The target is a DUF669 domain-containing protein: MKKPNNYDNTAVQGAFEPLKLGGHVCKIIKLEETKSSTGKDMLKIALDIAEGEQAGYYKKQFDSDTRADKKWGCMVYVVVEDKDGNTSTGFKTFCDSAEKSNGGFAIKWGEDFGPQFKGKLVGGVFGREEYKNNNQELKFSTKCRYFVTVDKARKGVDAPKDKLLQGVIHDRDMAPTNNEEEDDMPF

The starting design is a 69-residue minibinder: MTEEEKYEELKKQFIEAANQIRYLYHENYYDKMDEIFDKLIEIAEKDPAFIEATNELFQDYLGYPVFDQ

Modelled complex:
């Protein structure tokens, strides 16, 4: 039998319902300390869906991917410090979710920071964002936008609005300067 | 090159880099994003018109603005 047309890109029956948007109870698969491109301390957090009909969503997605360079589908990056060198709100919110969602868990500061989170539960809130693929086609992807407690995720969290693709630069206005404060502001 | 031609070339490069960051992020190629962030910084260092847009991209994907306001 000849390989049918588009076989490698054809979805299996029942495998491809998109992740429902809004709140999910998530399990931390791995947490690593890393650096951003400018040297800022970051957390790199791999999640999977822990509860409900879509439990294991990202493991199923990963296992079904036949590409040699396949990647985990749910990664969240959290900067540790704000621009002033204080605890970032995102880092505090993540830590607060983890401690409140896992009975008896208290964060231990030090060299073993990352491994203590493996298997811990957090609430994640998922929304869609529009992007262009390499063929210049508009697509949506589903991403975890922020953390909540597991209790809040179980009660339900409304989906945030879709993030639509917008232009990143406005054309500069070349007009003269005296009323130009407006013209210079919207780059 | 005229100043306008320099700006239009930087704008083209910036749009290409911004689209590549979004593509890499949404296709889960996170380990490839650093090179493109470096390019965005280089463009904004050449022309301050790109600082705000660069900070927005950094805020969206890394959680902090890269340039002081």
């Amino acid at each position: 039998m000849k390989k049918p047309n588009n076989y490698d890109n054809t979805a299996v029956q029942g495998a491809f319902e998109p992740l429902k948007l809004g709140g999910h109870v998530c399990k931390i698969i791995k947490l690593e300390e890393t650096k951003s491109s400018t040297g800022k301390d970051m957390l790199k957090i791999a999640l999977d869906i822990a509860e409900g009909e879509q439990a294991g969503y990202y493991k199923k997605q990963f296992d079904s991917d036949t590409r040699a360079d396949k990647k985990w589908g749910c990664m969240v990056y959290v900067v540790v410090e704000d621009k002033d060198g204080n605890t970032s709100t995102g880092f505090k919110t993540f830590c607060d979710s983890a401690e409140k969602s896992n009975g008896g868990f208290a964060i231990k500061w030090g060299e073993d920071f990352g491994p203590q989170f493996k298997g811990k539960l957090v609430g994640g809130v998922f929304g869609r964002e529009e992007y262009k693929n390499n063929n210049q086609e508009l697509k949506f992807s589903t991403k975890c936008r922020y953390f909540v407690t597991v209790d809040k995720a179980r009660k339900g969290v409304d989906a945030p609005k879709d993030k639509l693709l917008q232009g990143v630069i406005h054309d500069r206005d070349m007009a003269p300067t005296n009323n130009e404060e407006e013209d210079d502001m919207p780059f | 090159m005229t100043e306008e031609e320099k700006y239009e070339e930087l704008k083209k490069q910036f749009i290409e880099a911004a689209n590549q960051i979004r593509y890499l992020y949404h296709e889960n190629y996170y380990d490839k994003m650093d090179e493109i962030f470096d390019k965005l910084i280089e463009i904004a260092e050449k022309d301050p018109a790109f600082i705000e847009a660069t900070n927005e991209l950094f805020q969206d994907y890394l959680g902090y603005p890269v340039f002081d306001q």

The binder has three helices. They meet target strands bearing Tyr77, Tyr131 and Lys143, and loops around Ser37, Lys71 and Leu165. All structures and changes in binding described here are computed rather than measured. Mutated positions always belong to the binder, and the residues they touch to the target.

Is a mutant with phenylalanine 14 to tyrosine and glutamate 27 to leucine worth making for tighter binding? Phe14 rests on Val168 and Ile169; Glu27 hydrogen-bonds to Tyr131. Yes, the prediction is better, and both mutations are kept. Tyr14 retains its partners, Leu27 grazes Lys71, and the pose shifts, letting binder Asn19 bond to the Lys132 backbone. That repositioning may explain the gain.

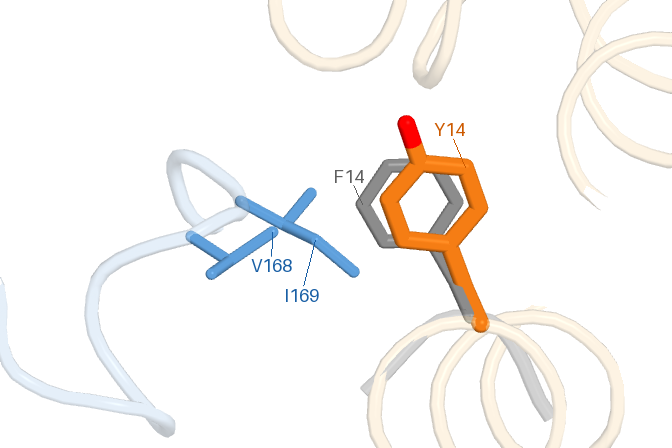
Phenylalanine 14 to tyrosine beside target Val168 and Ile169, with the old side chain gray, the new orange and target residues blue. Throughout, dashed lines are the polar contacts of just the one model drawn; the discussion ignores those that don't recur across predictions.

Which way does affinity move with arginine 22 to lysine, tyrosine 23 to isoleucine and glycine 63 to tyrosine? Arg22 hydrogen-bonds to the backbones of Glu130, Lys163 and Leu164, Tyr23 to Asn134, and Gly63 to the Thr89 and Gly90 backbones. Predicted affinity falls sharply. No reliable pose emerges, so the contacts cannot tell us why.

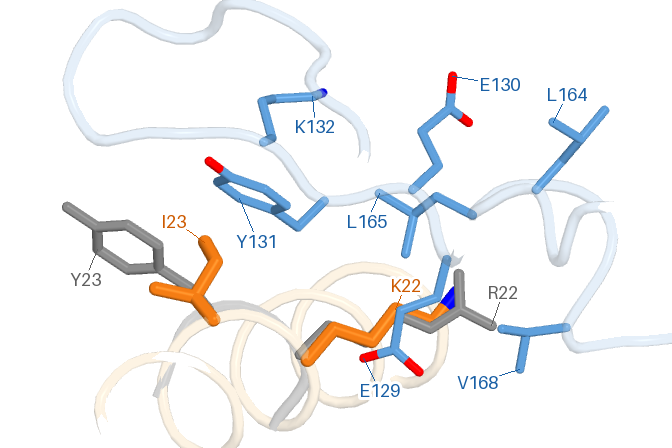
Arginine 22 to lysine and tyrosine 23 to isoleucine, overlaid on the earlier pose near target Glu130, Tyr131 and Leu165.

Are asparagine 19 to tyrosine and histidine 26 to serine a gain or a loss? Asn19 bonds to the Lys132 backbone, His26 to Tyr131 and Ser141. Seemingly neither: predicted binding is about level, and neither is kept. Those hydrogen bonds vanish, but Tyr19 adds contact with Val168, perhaps compensating.

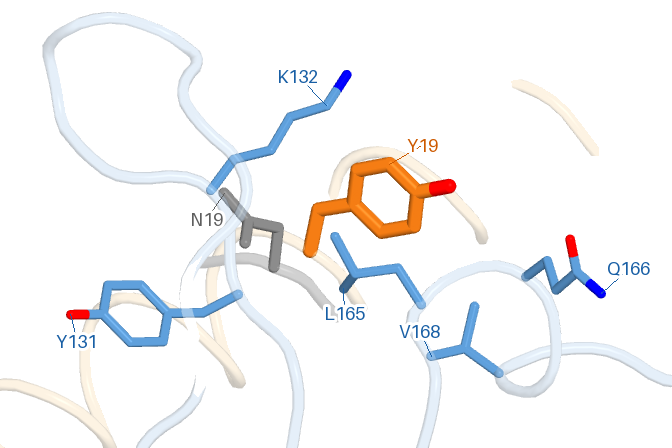
Asparagine 19 to tyrosine near target Lys132, Leu165 and Val168.

How does a mutant with tyrosine 23 to glycine, tyrosine 30 to tryptophan and alanine 49 to valine compare with the best design so far? Tyr23 touches Tyr131, Asn133 and Asn134; Tyr30 touches Met42 and Tyr77; Ala49 touches Arg172. It is predicted to bind far more weakly. Trp30 keeps its partners, Val49 has no lasting contact, and Gly23 only brushes Tyr131. Losing the ring at 23 is a plausible cause.

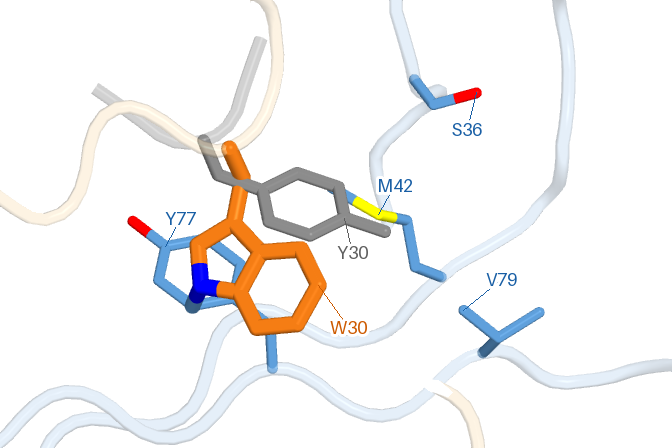
Tyrosine 30 to tryptophan near target Met42 and Tyr77.

Do tyrosine 7 to leucine and tyrosine 23 to leucine make a better binder? Tyr7 leans on Arg172, while Tyr23 spans Tyr131 to Asn134. No, it is predicted to be worse. Leu7 loses steady contact and Leu23 holds only Tyr131. Leucine probably lacks the reach, and it has no hydroxyl to offer Asn134.

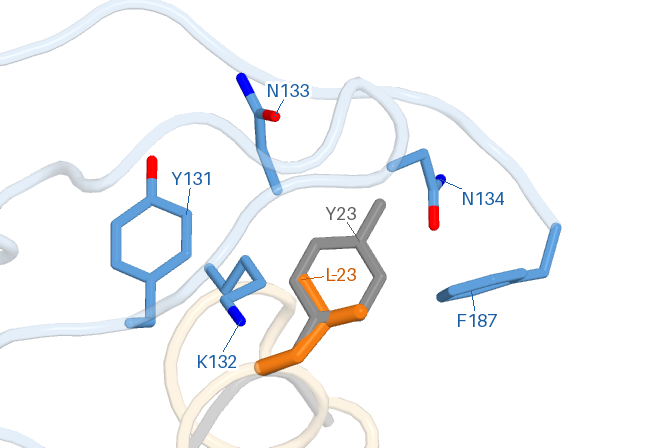
Tyrosine 23 to leucine near target Tyr131, Asn133 and Asn134.

Will tyrosine 25 to tryptophan and valine 66 to glycine weaken binding? Tyr25 lies against Tyr77 and Lys143; Val66, in the binder's tail, skims Lys83. Yes, modelled binding is worse. Trp25 keeps the same partners and Gly66 has none, while the pose shifts and binder His26 loses its Ser141 bond. A bulkier ring or a looser tail could be responsible.

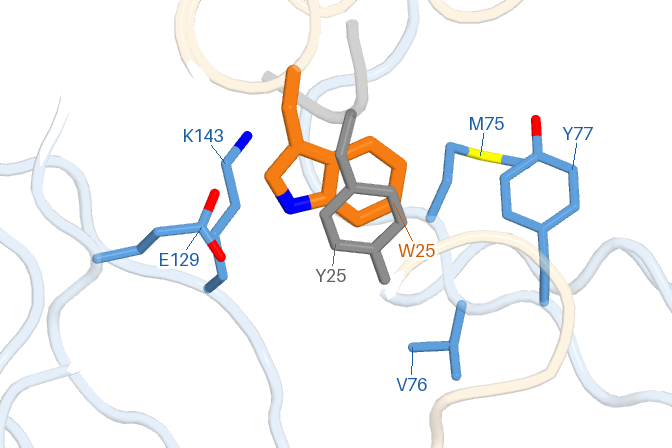
Tyrosine 25 to tryptophan near target Tyr77 and Lys143.

Is it worth synthesizing isoleucine 15 to leucine, asparagine 19 to glutamine and tyrosine 25 to arginine together? Along the first helix, Ile15 touches Leu165 and Ile169, Asn19 touches Lys132 and Leu165, and Tyr25 touches Tyr77 and Lys143. Likely so: computed binding improves, and all three go forward. In a shifted pose, Leu15 meets Gly167, Gln19 meets Leu165, and Arg25 forms a salt bridge with Glu129 while keeping the backbone bond to Lys143. That charge pairing may help, though it is not tested alone.

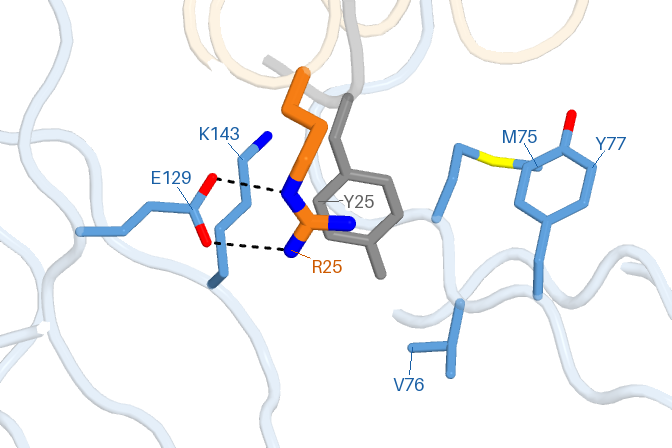
Tyrosine 25 to arginine near target Tyr77, Glu129 and Lys143.

Where do asparagine 28 to tryptophan and aspartate 38 to valine send affinity? Asn28, in a loop, hydrogen-bonds to Lys143 and the Trp72 backbone; Asp38, in the second helix, bonds to Ser37. Downward, the prediction says. Trp28 lies against Lys71, Gly73 and Lys143 without those bonds, and Val38 disengages. Bulk seems a poor substitute for these polar contacts.

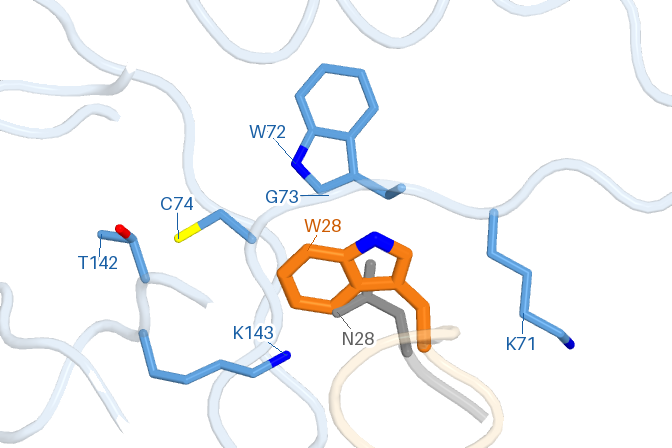
Asparagine 28 to tryptophan near target Lys71, Trp72 and Lys143.

Would you call arginine 22 to tyrosine with leucine 62 to phenylalanine a gain or a loss? Arg22 now bonds to the Glu130 and Lys163 backbones; Leu62, in the third helix, touches Val79. It is a predicted loss. Phe62 moves to Met42, and Tyr22 nestles among Glu129, Tyr131, Leu165 and Val168 without the backbone bonds. Arginine's ability to donate several hydrogen bonds probably matters here.

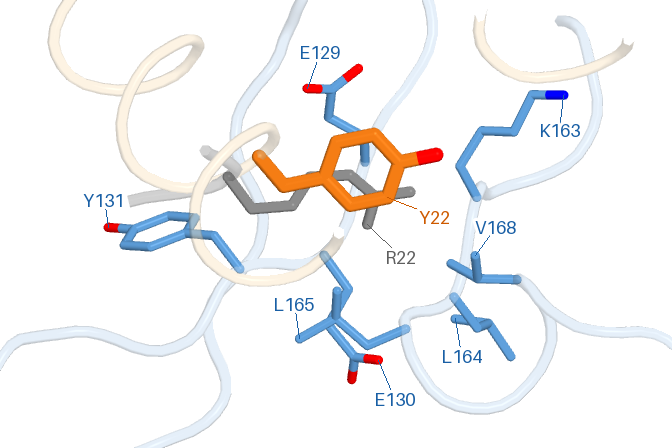
Arginine 22 to tyrosine near target Glu129, Tyr131 and Leu165.

How does binding compare after arginine 22 to leucine, histidine 26 to glutamine and leucine 62 to tyrosine? Arg22 bridges those same backbones, His26 bonds to Tyr131, and Leu62 touches Val79. It is expected to be much weaker. Tyr62 gains a backbone bond with Val79, but Leu22 touches only Tyr131, and Gln26 stays in contact without hydrogen bonding. The lost bridge is again a likely contributor.

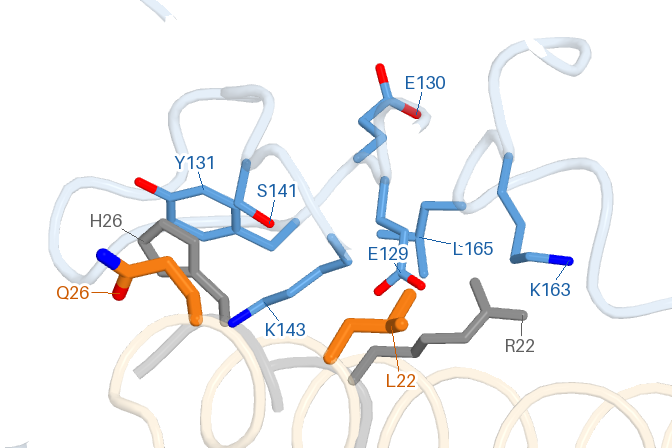
Arginine 22 to leucine and histidine 26 to glutamine near target Glu130, Tyr131 and Ser141.

Is a mutant with arginine 25 to tyrosine, aspartate 34 to threonine and aspartate 38 to asparagine the better binder? Arg25 pairs with Glu129, and both aspartates hydrogen-bond to Ser37. No, the prediction is worse. Tyr25 touches Glu129 without a salt bridge, and neither Thr34 nor Asn38 bonds to Ser37. Either loss could account for it.

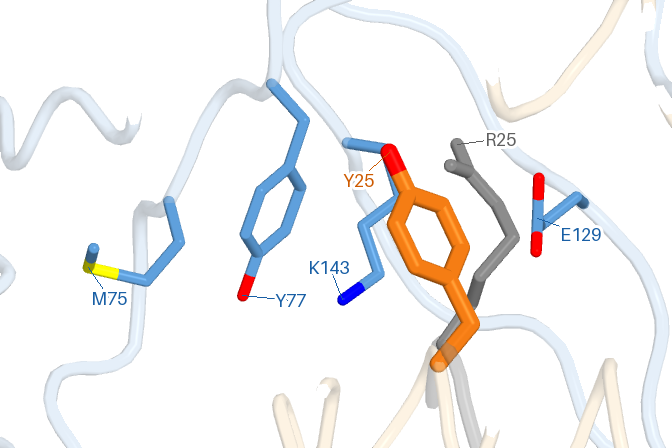
Arginine 25 to tyrosine near target Tyr77, Glu129 and Lys143.

Is binding going to suffer with histidine 26 to asparagine and aspartate 34 to leucine? His26 bonds to Tyr131, Asp34 to the Ser37 backbone. Yes, the computed drop is large. Asn26 touches Tyr131 and Ser141, and Leu34 touches Ser36 and Met42, but both bonds disappear, as do those from binder Asn28 and Tyr30 to Lys143. Since serine at 26 is tolerated in an earlier mutant, this wider disruption may be the cause.

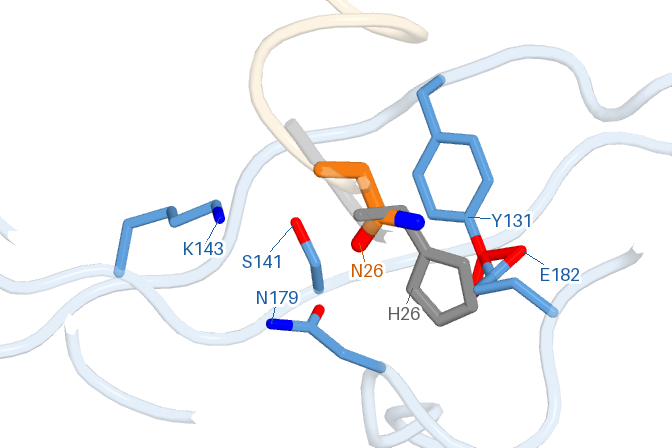
Histidine 26 to asparagine near target Tyr131, Ser141 and Lys143.

Are tyrosine 14 to phenylalanine, leucine 15 to isoleucine and aspartate 60 to tryptophan worth making? Tyr14 now has no stable partner, Leu15 touches Gly167, and Asp60 forms a salt bridge with Lys163. Probably yes: predicted binding tightens, and all three are kept. The pose shifts, Phe14 meets Ile169, Ile15 lacks steady contact, and Trp60 lies against Arg145 and Lys163. An aromatic face suits such long, positive side chains, though the two reversions may contribute.

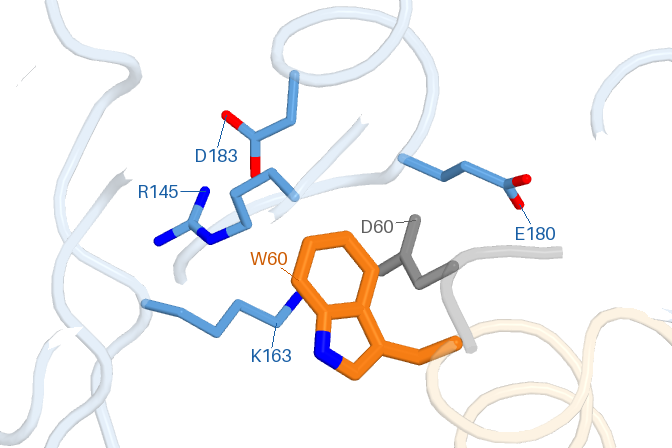
Aspartate 60 to tryptophan near target Arg145 and Lys163.

In which direction do aspartate 38 to asparagine and leucine 57 to isoleucine shift affinity? Asp38 now only grazes Ser37, as Leu57 does Val168. Modelled affinity drops. Asn38 still grazes Ser37 and Ile57 settles on Val168, while binder Leu27 and Tyr29 lose contacts with Arg67. The local contacts offer no clear explanation.

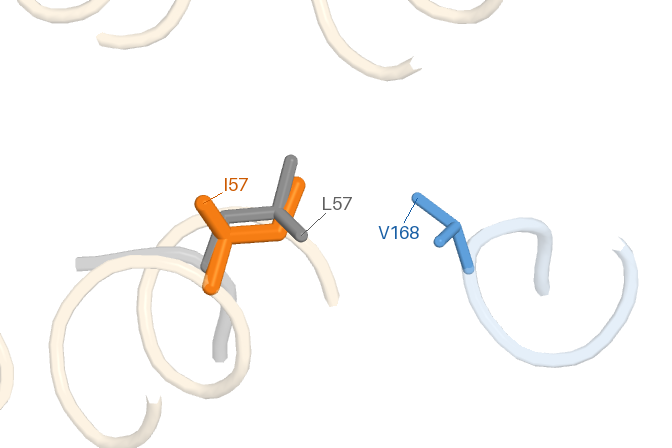
Leucine 57 to isoleucine beside target Val168.

Do we gain or lose with glutamate 45 to lysine and aspartate 47 to asparagine? These sit in the second helix and the following loop, and neither steadily touches the target. It is a predicted gain, and both are kept. The new residues make no lasting contact either, but the pose shifts: binder Lys11 and Phe14 meet Phe187, and Ile15 meets Met185. Reducing the binder's negative charge might ease the approach of the target's acidic tail, though no direct contact establishes this.

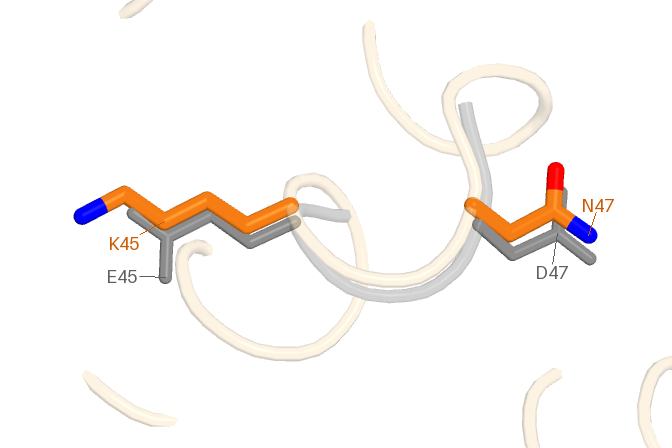
Glutamate 45 to lysine and aspartate 47 to asparagine, with no target residue near enough to draw.

That mutant is the best overall, predicted to bind far better than the start. It carries Gln19, Arg25, Leu27, Lys45, Asn47 and Trp60: MTEEEKYEELKKQFIEAAQQIRYLRHLNYYDKMDEIFDKLIEIAKKNPAFIEATNELFQWYLGYPVFDQ

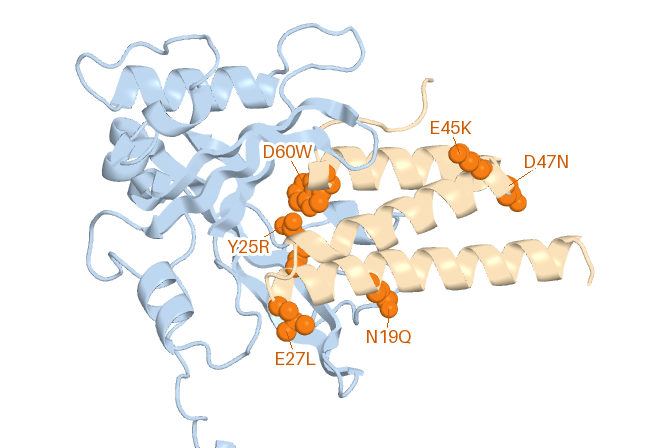
The final complex, with the target pale blue, the binder pale orange and side chains that differ from the start as orange spheres.

What, then, does this target want? Because the mutations come in groups, each assignment is an inference. On the binder's first helix, the predictions favor arginine at 22 to bridge target backbones, tyrosine at 23 to reach Asn134, and arginine at 25 to pair with Glu129. They favor keeping hydrogen-bonding side chains at 28 and 30 for target Lys143, aspartate at 34 beside target Ser37 and, less certainly, histidine at 26 and aspartate at 38. They also favor tryptophan at 60 against target Arg145 and Lys163, hydrophobic residues at 14 and 15 for the target's tail, and less negative charge at 45 and 47. They generally disfavor shrinking binder positions 22 and 23, or trading hydrogen bonds at 22, 28 and 34 for hydrophobic contact alone.